Antibody Fv design against a bacterial SCP orthologue domain-containing protein

The target is an SCP orthologue domain-containing protein from Actinomycetaceae.

Target sequence: MPGTIESHQAMPLLARAAAGETLEADQARTAARFALRELAQRHPGRSVEVRVPFAGAVQILPGPSHRRGTPPNVVEMAIGVFVDLCVGRSTWDEAVAAGEVSASGVRASLSGLVPLYGDAILARWR

Starting Fv, numbered sequentially along each chain: VH: EVQLQQSGAEIVRSGASVKLSCAASGFIYGFELMHWVKQRPEQGLEWIGWIYTSIGLVAYAPKFQGKATMTADTSSNTAYLQLSRLTSEDTAVYFCNGDYVKSRDEYGNYWGQGTTLTVSS VL: DVLMTQTPLSLPVSLGDQASISCRSSQSALYRRGHSFFEWYLQKPGQSPKLLIYKASKRSSGVPDRFSGSGSGTDFTLKISRVEAEDLGVYYCFQPSEFTDTFGGGTKLEIK

Predicted complex (target, then binder):
């Protein structure tokens, strides 16, 4: 299965990042692309766009999509910031307070949506 | 309020198959792993397996390989356990148990109410 | 596979006593972040199990501080500092592993 191969590539990288390891650029990009896709799979919709430069972008959450006269809801951050949020090394509030995320729009927030990966799954990829 | 609602009690003939369900409510976006656990009358807990619900990755205890099949439907936030070739050894209460990541420092773990399966001859 | 030995099988107590339950695993529960991935559950009669302790020592939300978990690697202990009536039931340890998870055999905490 393509998803199984991708998880075998990405999950060890996410587990290493969760443990505090700084990933090489191509590894960090691989982990971030996988996590972006999982974020969209868990929260399907088009009301918020999540951008992670060099890894990709996804749209998430049900509700009204951007339309004429309404600014889009956009969240943007670097790969390392996104991976840290996904594996729980930082919280959304910490990343916002540190100025590490760019959020535009009243619903542009990942609060309650990250982390994606807790110790329940990360520990399986020791 | 978070709940895992399991399907109702089943009486099924020996040799048949059954499919049990576990539907999540309240925290649609939160469950990472769903476990299935067997408890025979007046006995301890046996782990059947887990399913990583977003992509369908599974792990089974060796005793249940070939007996149990776990699936999930993320659009309905429902996990399923199918048991095949039922025997009296399969008569038990079956629980679903969901692992939930609330935050970096908070781990949620929720159990369904259990489904009683009775296998008749 | 992982062999989990949980002792004692039965633990009679008086209310207010301290109680101690042990699990020994054939496989280390340590993982990359330096914590042991090890859990304790309580099942009261006629109820579903409830998580008490995760990561060997962290209390789940709503669990009173009289419950404490300790240990690392292969040896783990659950302690109850002052047993109350609501604590009676069967306690199970649980060890997630790479691809096989294991419950202990259970310890029935009951009144003398």
């Amino acid at each position: 299965m393509p998803g199984t191969i991708e998880s075998h590539q990405a999950m060890p990288l996410l587990a290493r990042a969760a443990a505090g390891e700084t990933l090489e650029a191509d590894q960090a990009r691989t982990a971030a692309r996988f996590a972006l896709r999982e974020l969209a799979q868990r929260h399907p919709g088009r009301s918020v766009e999540v951008r992670v430069p060099f890894a990709g972008a996804v749209q998430i959450l049900p509700g009204p999509s951007h339309r004429r006269g309404t600014p889009p809801n956009v969240v943007e951050m670097a790969i390392g910031v996104f991976v840290d949020l996904c594996v729980g090394r930082s919280t959304w509030d910490e990343a916002v307070a540190a100025g590490e995320v760019s959020a535009s729009g009243v619903r542009a927030s990942l609060s309650g949506l990250v982390p994606l990966y807790g110790d329940a799954i990360l520990a399986r990829w020791r | 309020e978070v709940q895992l609602q399991q399907s109702g009690a089943e009486i099924v003939r020996s040799g048949a198959s059954v499919k049990l369900s576990c539907a999540a409510s309240g925290f649609i976006y939160g469950f990472e792993l769903m476990h299935w656990v067997k408890q025979r009358p007046e006995q301890g807990l046996e782990w059947i397996g887990w399913i990583y619900t977003s992509i369908g990755l599974v792990a089974y205890a060796p005793k249940f390989q070939g007996k149990a099949t776990m699936t999930a439907d993320t659009s309905s936030n429902t996990a399923y356990l199918q048991l095949s070739r039922l025997t009296s050894e399969d008569t038990a209460v079956y629980f679903c148990n969901g692992d939930y990541v609330k935050s970096r420092d908070e781990y949620g773990n929720y159990w369904g109410q259990g489904t009683t399966l009775t296998v008749s001859s | 596979d992982v062999l989990m030995t949980q002792t004692p099988l039965s633990l009679p107590v008086s209310l207010g006593d301290q109680a101690s339950i042990s699990c020994r695993s054939s496989q280390s529960a340590l993982y990359r972040r330096g914590h042991s991935f090890f859990e304790w559950y309580l099942q009261k009669p006629g109820q579903s199990p409830k998580l008490l302790i995760y990561k060997a020592s962290k209390r789940s939300s709503g669990v009173p501080d009289r419950f404490s978990g300790s240990g690392s690697g292969t040896d783990f202990t659950l302690k109850i500092s002052r047993v109350e009536a609501e604590d009676l039931g069967v306690y199970y340890c649980f060890q997630p592993s790479e691809f096989t998870d294991t419950f202990g055999g259970g310890t029935k905490l009951e009144i003398k």

All structures and binding changes described here are computed predictions, not experimental observations.

The first mutant combines H:Glu32Leu, H:Leu33Gln and H:Ser54Phe (H: and L: mark the binder's heavy and light chains, and target residues have no prefix). The predicted consequence is much weaker binding, so the parent sequence stays. In the parent, H:Glu32 hydrogen-bonds to the Gly118 backbone, H:Leu33 rests on Ala120 and H:Ser54 hydrogen-bonds to Glu38. Leucine and phenylalanine side chains cannot make those bonds, a plausible cost, but the mutant has no reliable docked structure to confirm it.

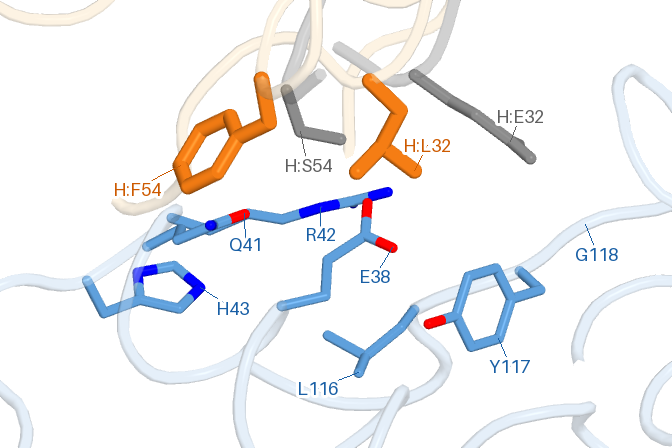
H:Glu32Leu and H:Ser54Phe overlaid on the parent pose near Glu38, Arg42 and Gly118, with old side chains gray, new ones orange and target residues blue. Only one of the repeated predictions is pictured each time, with dashes for its possible hydrogen bonds; the discussion ignores those that don't recur across predictions.

For L:Tyr31Trp, the predicted call is no real difference, and the parent stays. This CDR-L1 tyrosine hydrogen-bonds to Asp119 and lies against Ala123 and Arg126. Tryptophan loses the bond but also reaches Ala18 and Leu122, so the extra packing may offset the loss.

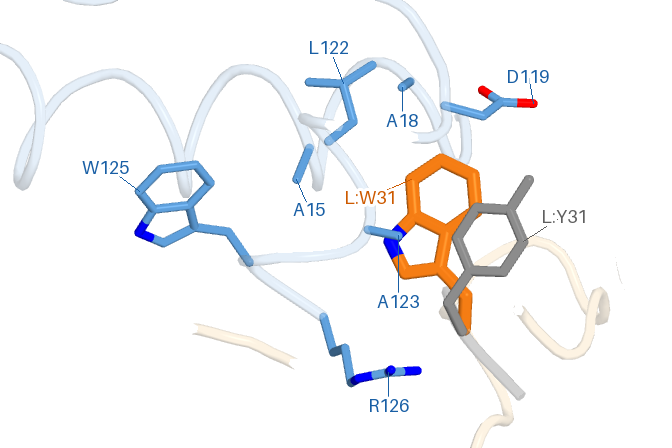
L:Tyr31Trp with Ala18, Asp119, Leu122, Ala123 and Arg126.

Next come L:Arg33Val, L:Phe37Tyr and L:Pro96Arg. Together they hurt predicted binding and are dropped. Valine gives up the arginine's salt bridge to Asp119 and its contact with Ala18, while tyrosine loses Ala120. In CDR-L3, L:Arg96 puts a positive charge beside Arg124, which proline only grazes. Both charge changes look unfavorable, though neither is tested alone.

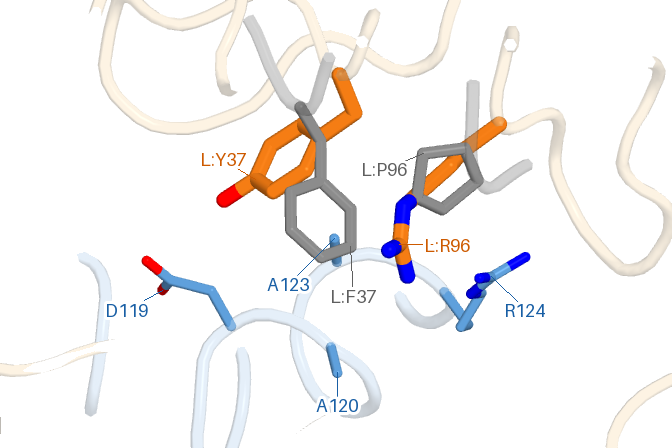
L:Phe37Tyr and L:Pro96Arg with Asp119, Ala120, Ala123 and Arg124.

According to the prediction, H:Ile55Phe, H:Arg104Phe and L:Ala29Leu make the binder far worse at holding the target, and none is kept. The model cannot place this mutant with confidence. In the parent, H:Ile55 and L:Ala29 make only glancing contact, whereas H:Arg104 in CDR-H3 lies along Gly88 and Thr91 and pairs with Glu94. Losing that salt bridge is one suspect, and added bulk at the other positions is another.

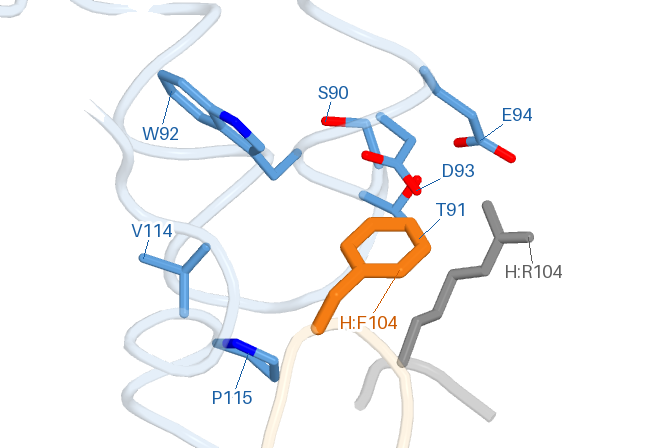
H:Arg104Phe overlaid on the parent pose near Thr91, Glu94 and Pro115.

With H:Gly30Ile, H:Ser54Thr and L:Pro96Leu, the binder is expected to hold the target more firmly, and this mutant becomes the parent sequence. Threonine in CDR-H2 keeps serine's hydrogen bond to Glu38 and adds packing against it. L:Leu96 settles on Ala120 and Arg124 without bringing a charge, and H:Ile30 brushes Gln41 and Arg42, where glycine has no stable contact. The added packing presumably outweighs losses elsewhere, including the L:Tyr31 bond to Asp119.

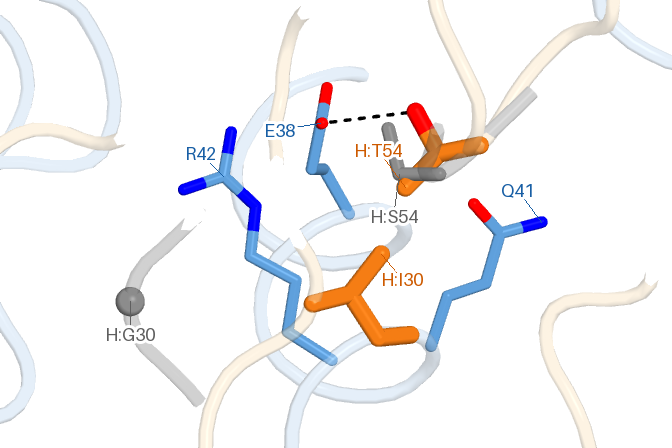
H:Ser54Thr and H:Gly30Ile with Glu38, Gln41 and Arg42.

The predicted consequence of H:Trp50Pro, L:Leu30Gly and L:Glu98Pro is much weaker binding, so the parent stands. H:Trp50 in CDR-H2 lies against Arg124, while the other two residues only skim the target around Arg126. No dependable pose emerges. Removing the large ring could matter, as could reshaping the backbone with prolines and glycine.

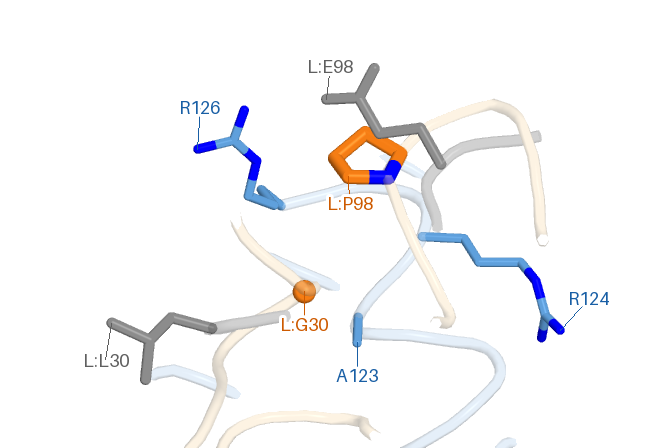
L:Glu98Pro and L:Leu30Gly with Ala123, Arg124 and Arg126.

For L:Arg32Phe, the predicted call is better, and the mutation is carried forward. In the parent, this CDR-L1 arginine offers only a hydrogen bond to the Arg126 backbone. Phenylalanine instead packs against Ala15, Asp119, Leu122, Ala123 and Arg126. As the sole mutation it earns the credit, probably because a broad ring suits this largely nonpolar helical patch better than a flexible, charged chain.

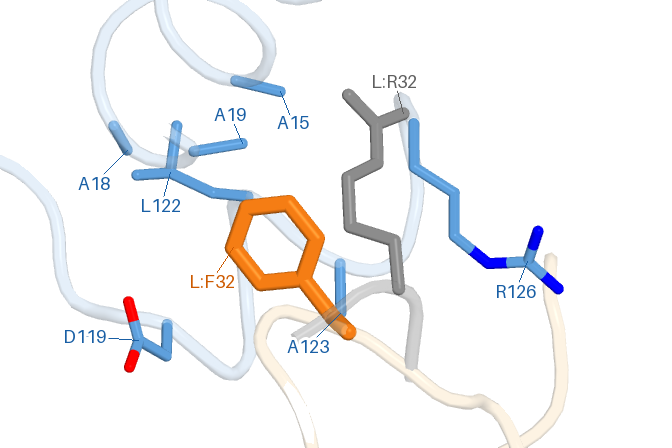
L:Arg32Phe with Ala15, Asp119, Leu122, Ala123 and Arg126.

Now consider H:Leu57Ile, L:Phe38Leu and L:Ser97Gly. They help predicted binding and join the parent sequence. The contacts do not explain why: H:Ile57 loosens the leucine's packing on Thr4 and Trp125, L:Gly97 loses a backbone hydrogen bond to Arg124, and light-chain position 38 has no lasting target contact either way. An indirect effect on loop shape is possible.

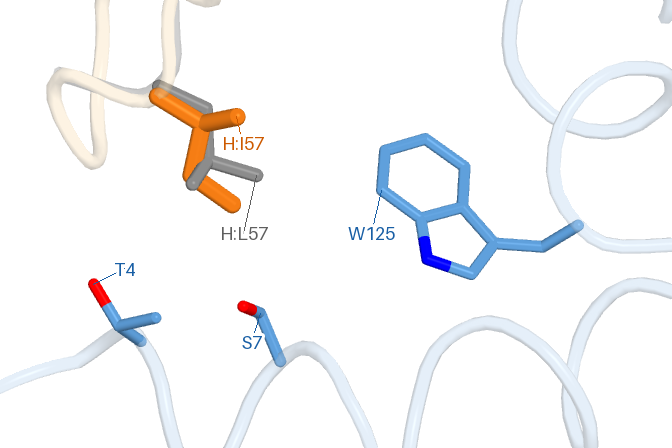
H:Leu57Ile with Thr4, Ser7 and Trp125.

According to the model, H:Thr54Lys, H:Arg104Asn and L:Phe32Val leave the binder far worse at holding the target, and the parent is retained. Lysine still touches Glu38 but, despite its opposite charge, forms no salt bridge and loses threonine's hydrogen bond. Asparagine falls away from Gly88, Thr91 and Glu94. Valine reaches only Asp119, leaving the phenylalanine's nonpolar patch behind. Separate sites erode at once, which may explain the size of the drop.

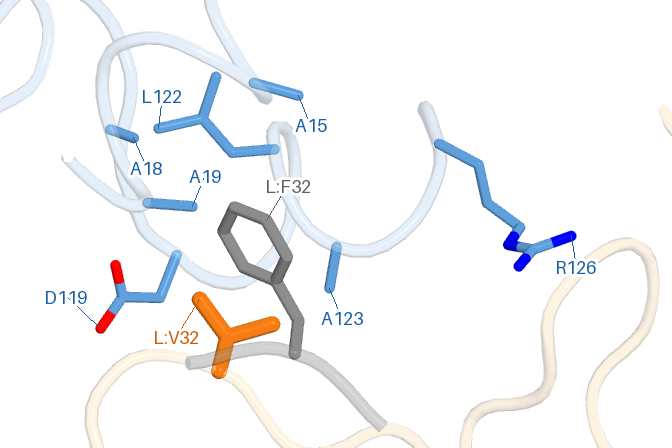
L:Phe32Val with Ala15, Ala18, Asp119, Leu122 and Ala123.

With L:Phe32Ile, L:Arg33Leu and L:Glu98Gln, the modelled binder holds the target less firmly, so the parent stays. Isoleucine keeps only Ala123 and Arg126, suggesting that hydrophobicity needs the ring's breadth too. Leucine removes the arginine's unfavorable approach to Arg89, but also its Asp119 salt bridge and its hydrogen bond to the Ala18 backbone. A new bond from L:Gln98 to the Arg124 backbone apparently does not compensate.

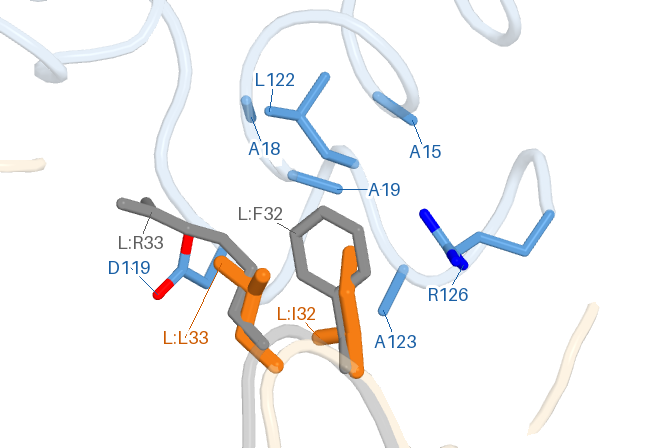
L:Phe32Ile and L:Arg33Leu with Ala18, Ala19, Asp119, Ala123 and Arg126.

The computed consequence of L:Phe32Asn, L:Phe37Gln and L:Asp101Trp is greatly weakened binding, and they are discarded. There is no trustworthy complex to inspect. Polar amides replace two rings that cover the helix around Asp119 and Ala123, and tryptophan cannot reproduce the CDR-L3 aspartate's salt bridge to Arg124. Any of these could contribute.

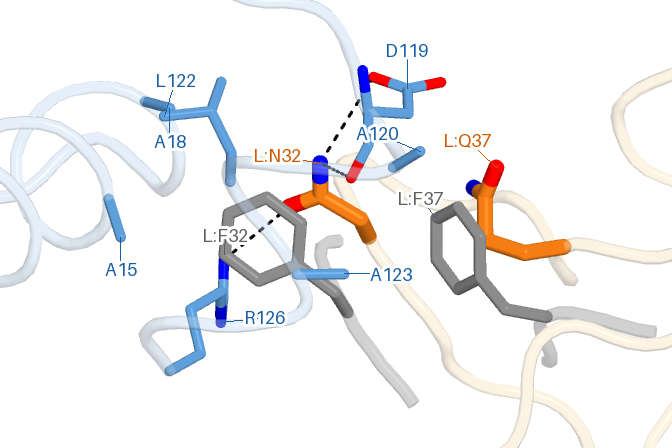
L:Phe32Asn and L:Phe37Gln with Ala15, Asp119, Ala120, Leu122 and Ala123.

For H:Ile55Leu, H:Ser103Ile and L:Phe37Arg, the predicted call is worse, leaving the parent in place. Leucine packs on Phe34 as isoleucine does, and heavy-chain position 103 stays peripheral. The clearest loss is in CDR-L1, where L:Arg37 hardly reaches Asp119 and Ala120, leaves Ala123 and makes no salt bridge. Nonpolar cover seems more useful here than another positive charge.

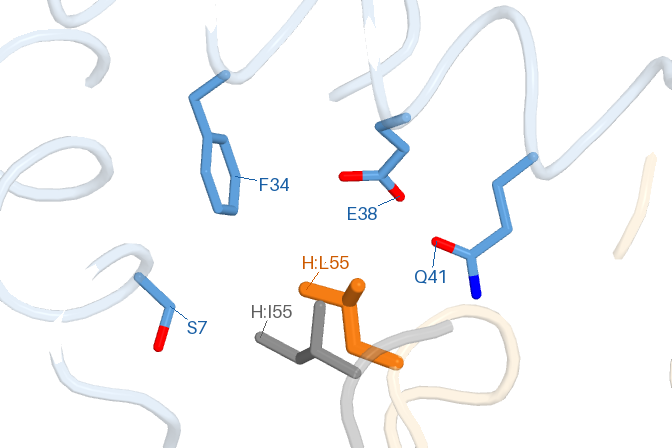
H:Ile55Leu with Ser7, Phe34, Glu38 and Gln41.

Turning to H:His35Trp, H:Ser103Ala and L:Leu96Tyr, the combination hurts predicted binding and is not kept. The contacts offer little explanation. Tyrosine meets Ala120 and Arg124 as leucine does, alanine skims Pro115 as serine does, and tryptophan loses only a faint touch on Arg124. L:Phe37 slips off Ala120, so the larger rings may be crowding their neighbors.

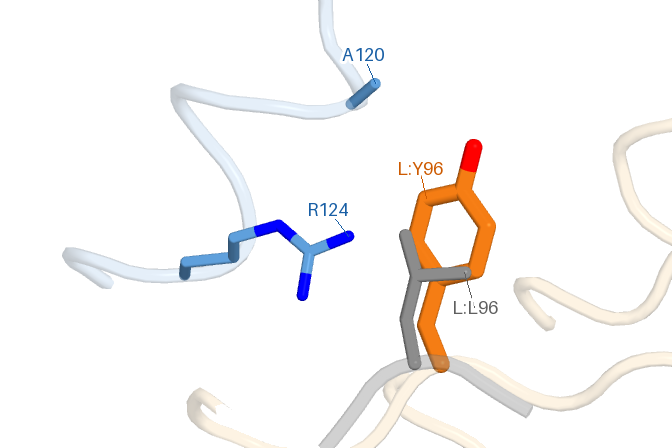
L:Leu96Tyr with Ala120 and Arg124.

By the prediction, H:Glu32Thr, H:Trp50Ser and L:Phe32Asp make the binder far worse at holding the target, and the parent remains. With no credible pose, the reasons are inferred from the parent. Threonine cannot replace the glutamate's salt bridge to Arg42, serine strips the ring from Arg124, and aspartate would bring negative charge to a nonpolar patch beside Asp119.

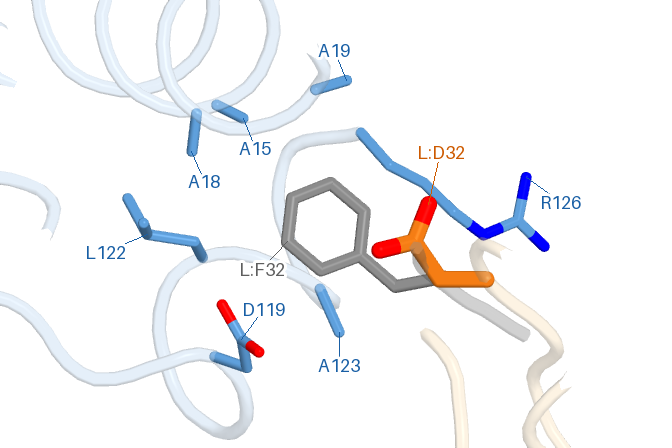
L:Phe32Asp overlaid on the parent pose near Ala15, Asp119, Leu122 and Ala123.

The best design carries H:Gly30Ile, H:Ser54Thr, H:Leu57Ile, L:Arg32Phe, L:Phe38Leu, L:Pro96Leu and L:Ser97Gly. It is predicted to bind far better than the start, with a confidently modelled interface.

Final sequence: VH: EVQLQQSGAEIVRSGASVKLSCAASGFIYIFELMHWVKQRPEQGLEWIGWIYTTIGIVAYAPKFQGKATMTADTSSNTAYLQLSRLTSEDTAVYFCNGDYVKSRDEYGNYWGQGTTLTVSS VL: DVLMTQTPLSLPVSLGDQASISCRSSQSALYFRGHSFLEWYLQKPGQSPKLLIYKASKRSSGVPDRFSGSGSGTDFTLKISRVEAEDLGVYYCFQLGEFTDTFGGGTKLEIK

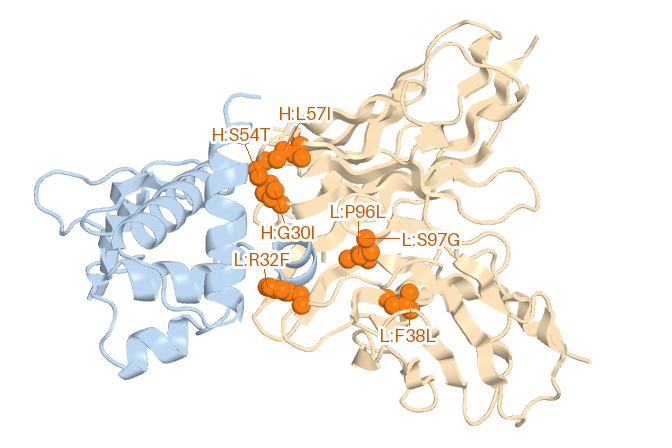
The whole final complex, with the target pale blue, the binder pale orange and side chains that differ from the start as orange spheres.

The predictions favor nonpolar cover over the target helix from Asp119 to Arg124 and the neighboring Ala15 and Ala18. L:Phe32 has the most direct support, joined by L:Phe37, L:Leu96 and H:Trp50. Around that packing, they favor keeping matched charges: L:Arg33 and L:Lys55 at Asp119, L:Asp101 at Arg124, H:Glu32 at Arg42 and H:Arg104 at Glu94. Glu38 appears best served by hydroxyl groups, from H:Tyr52 and the compact H:Thr54, while light-chain position 31 accepts tyrosine or tryptophan.

They disfavor mutants that replace the key rings with smaller or polar side chains, break those salt bridges, put a long or bulky residue at heavy-chain position 54, or set a positive charge against Arg124. These cautions all come from combined mutations, so the cost of each alone remains uncertain.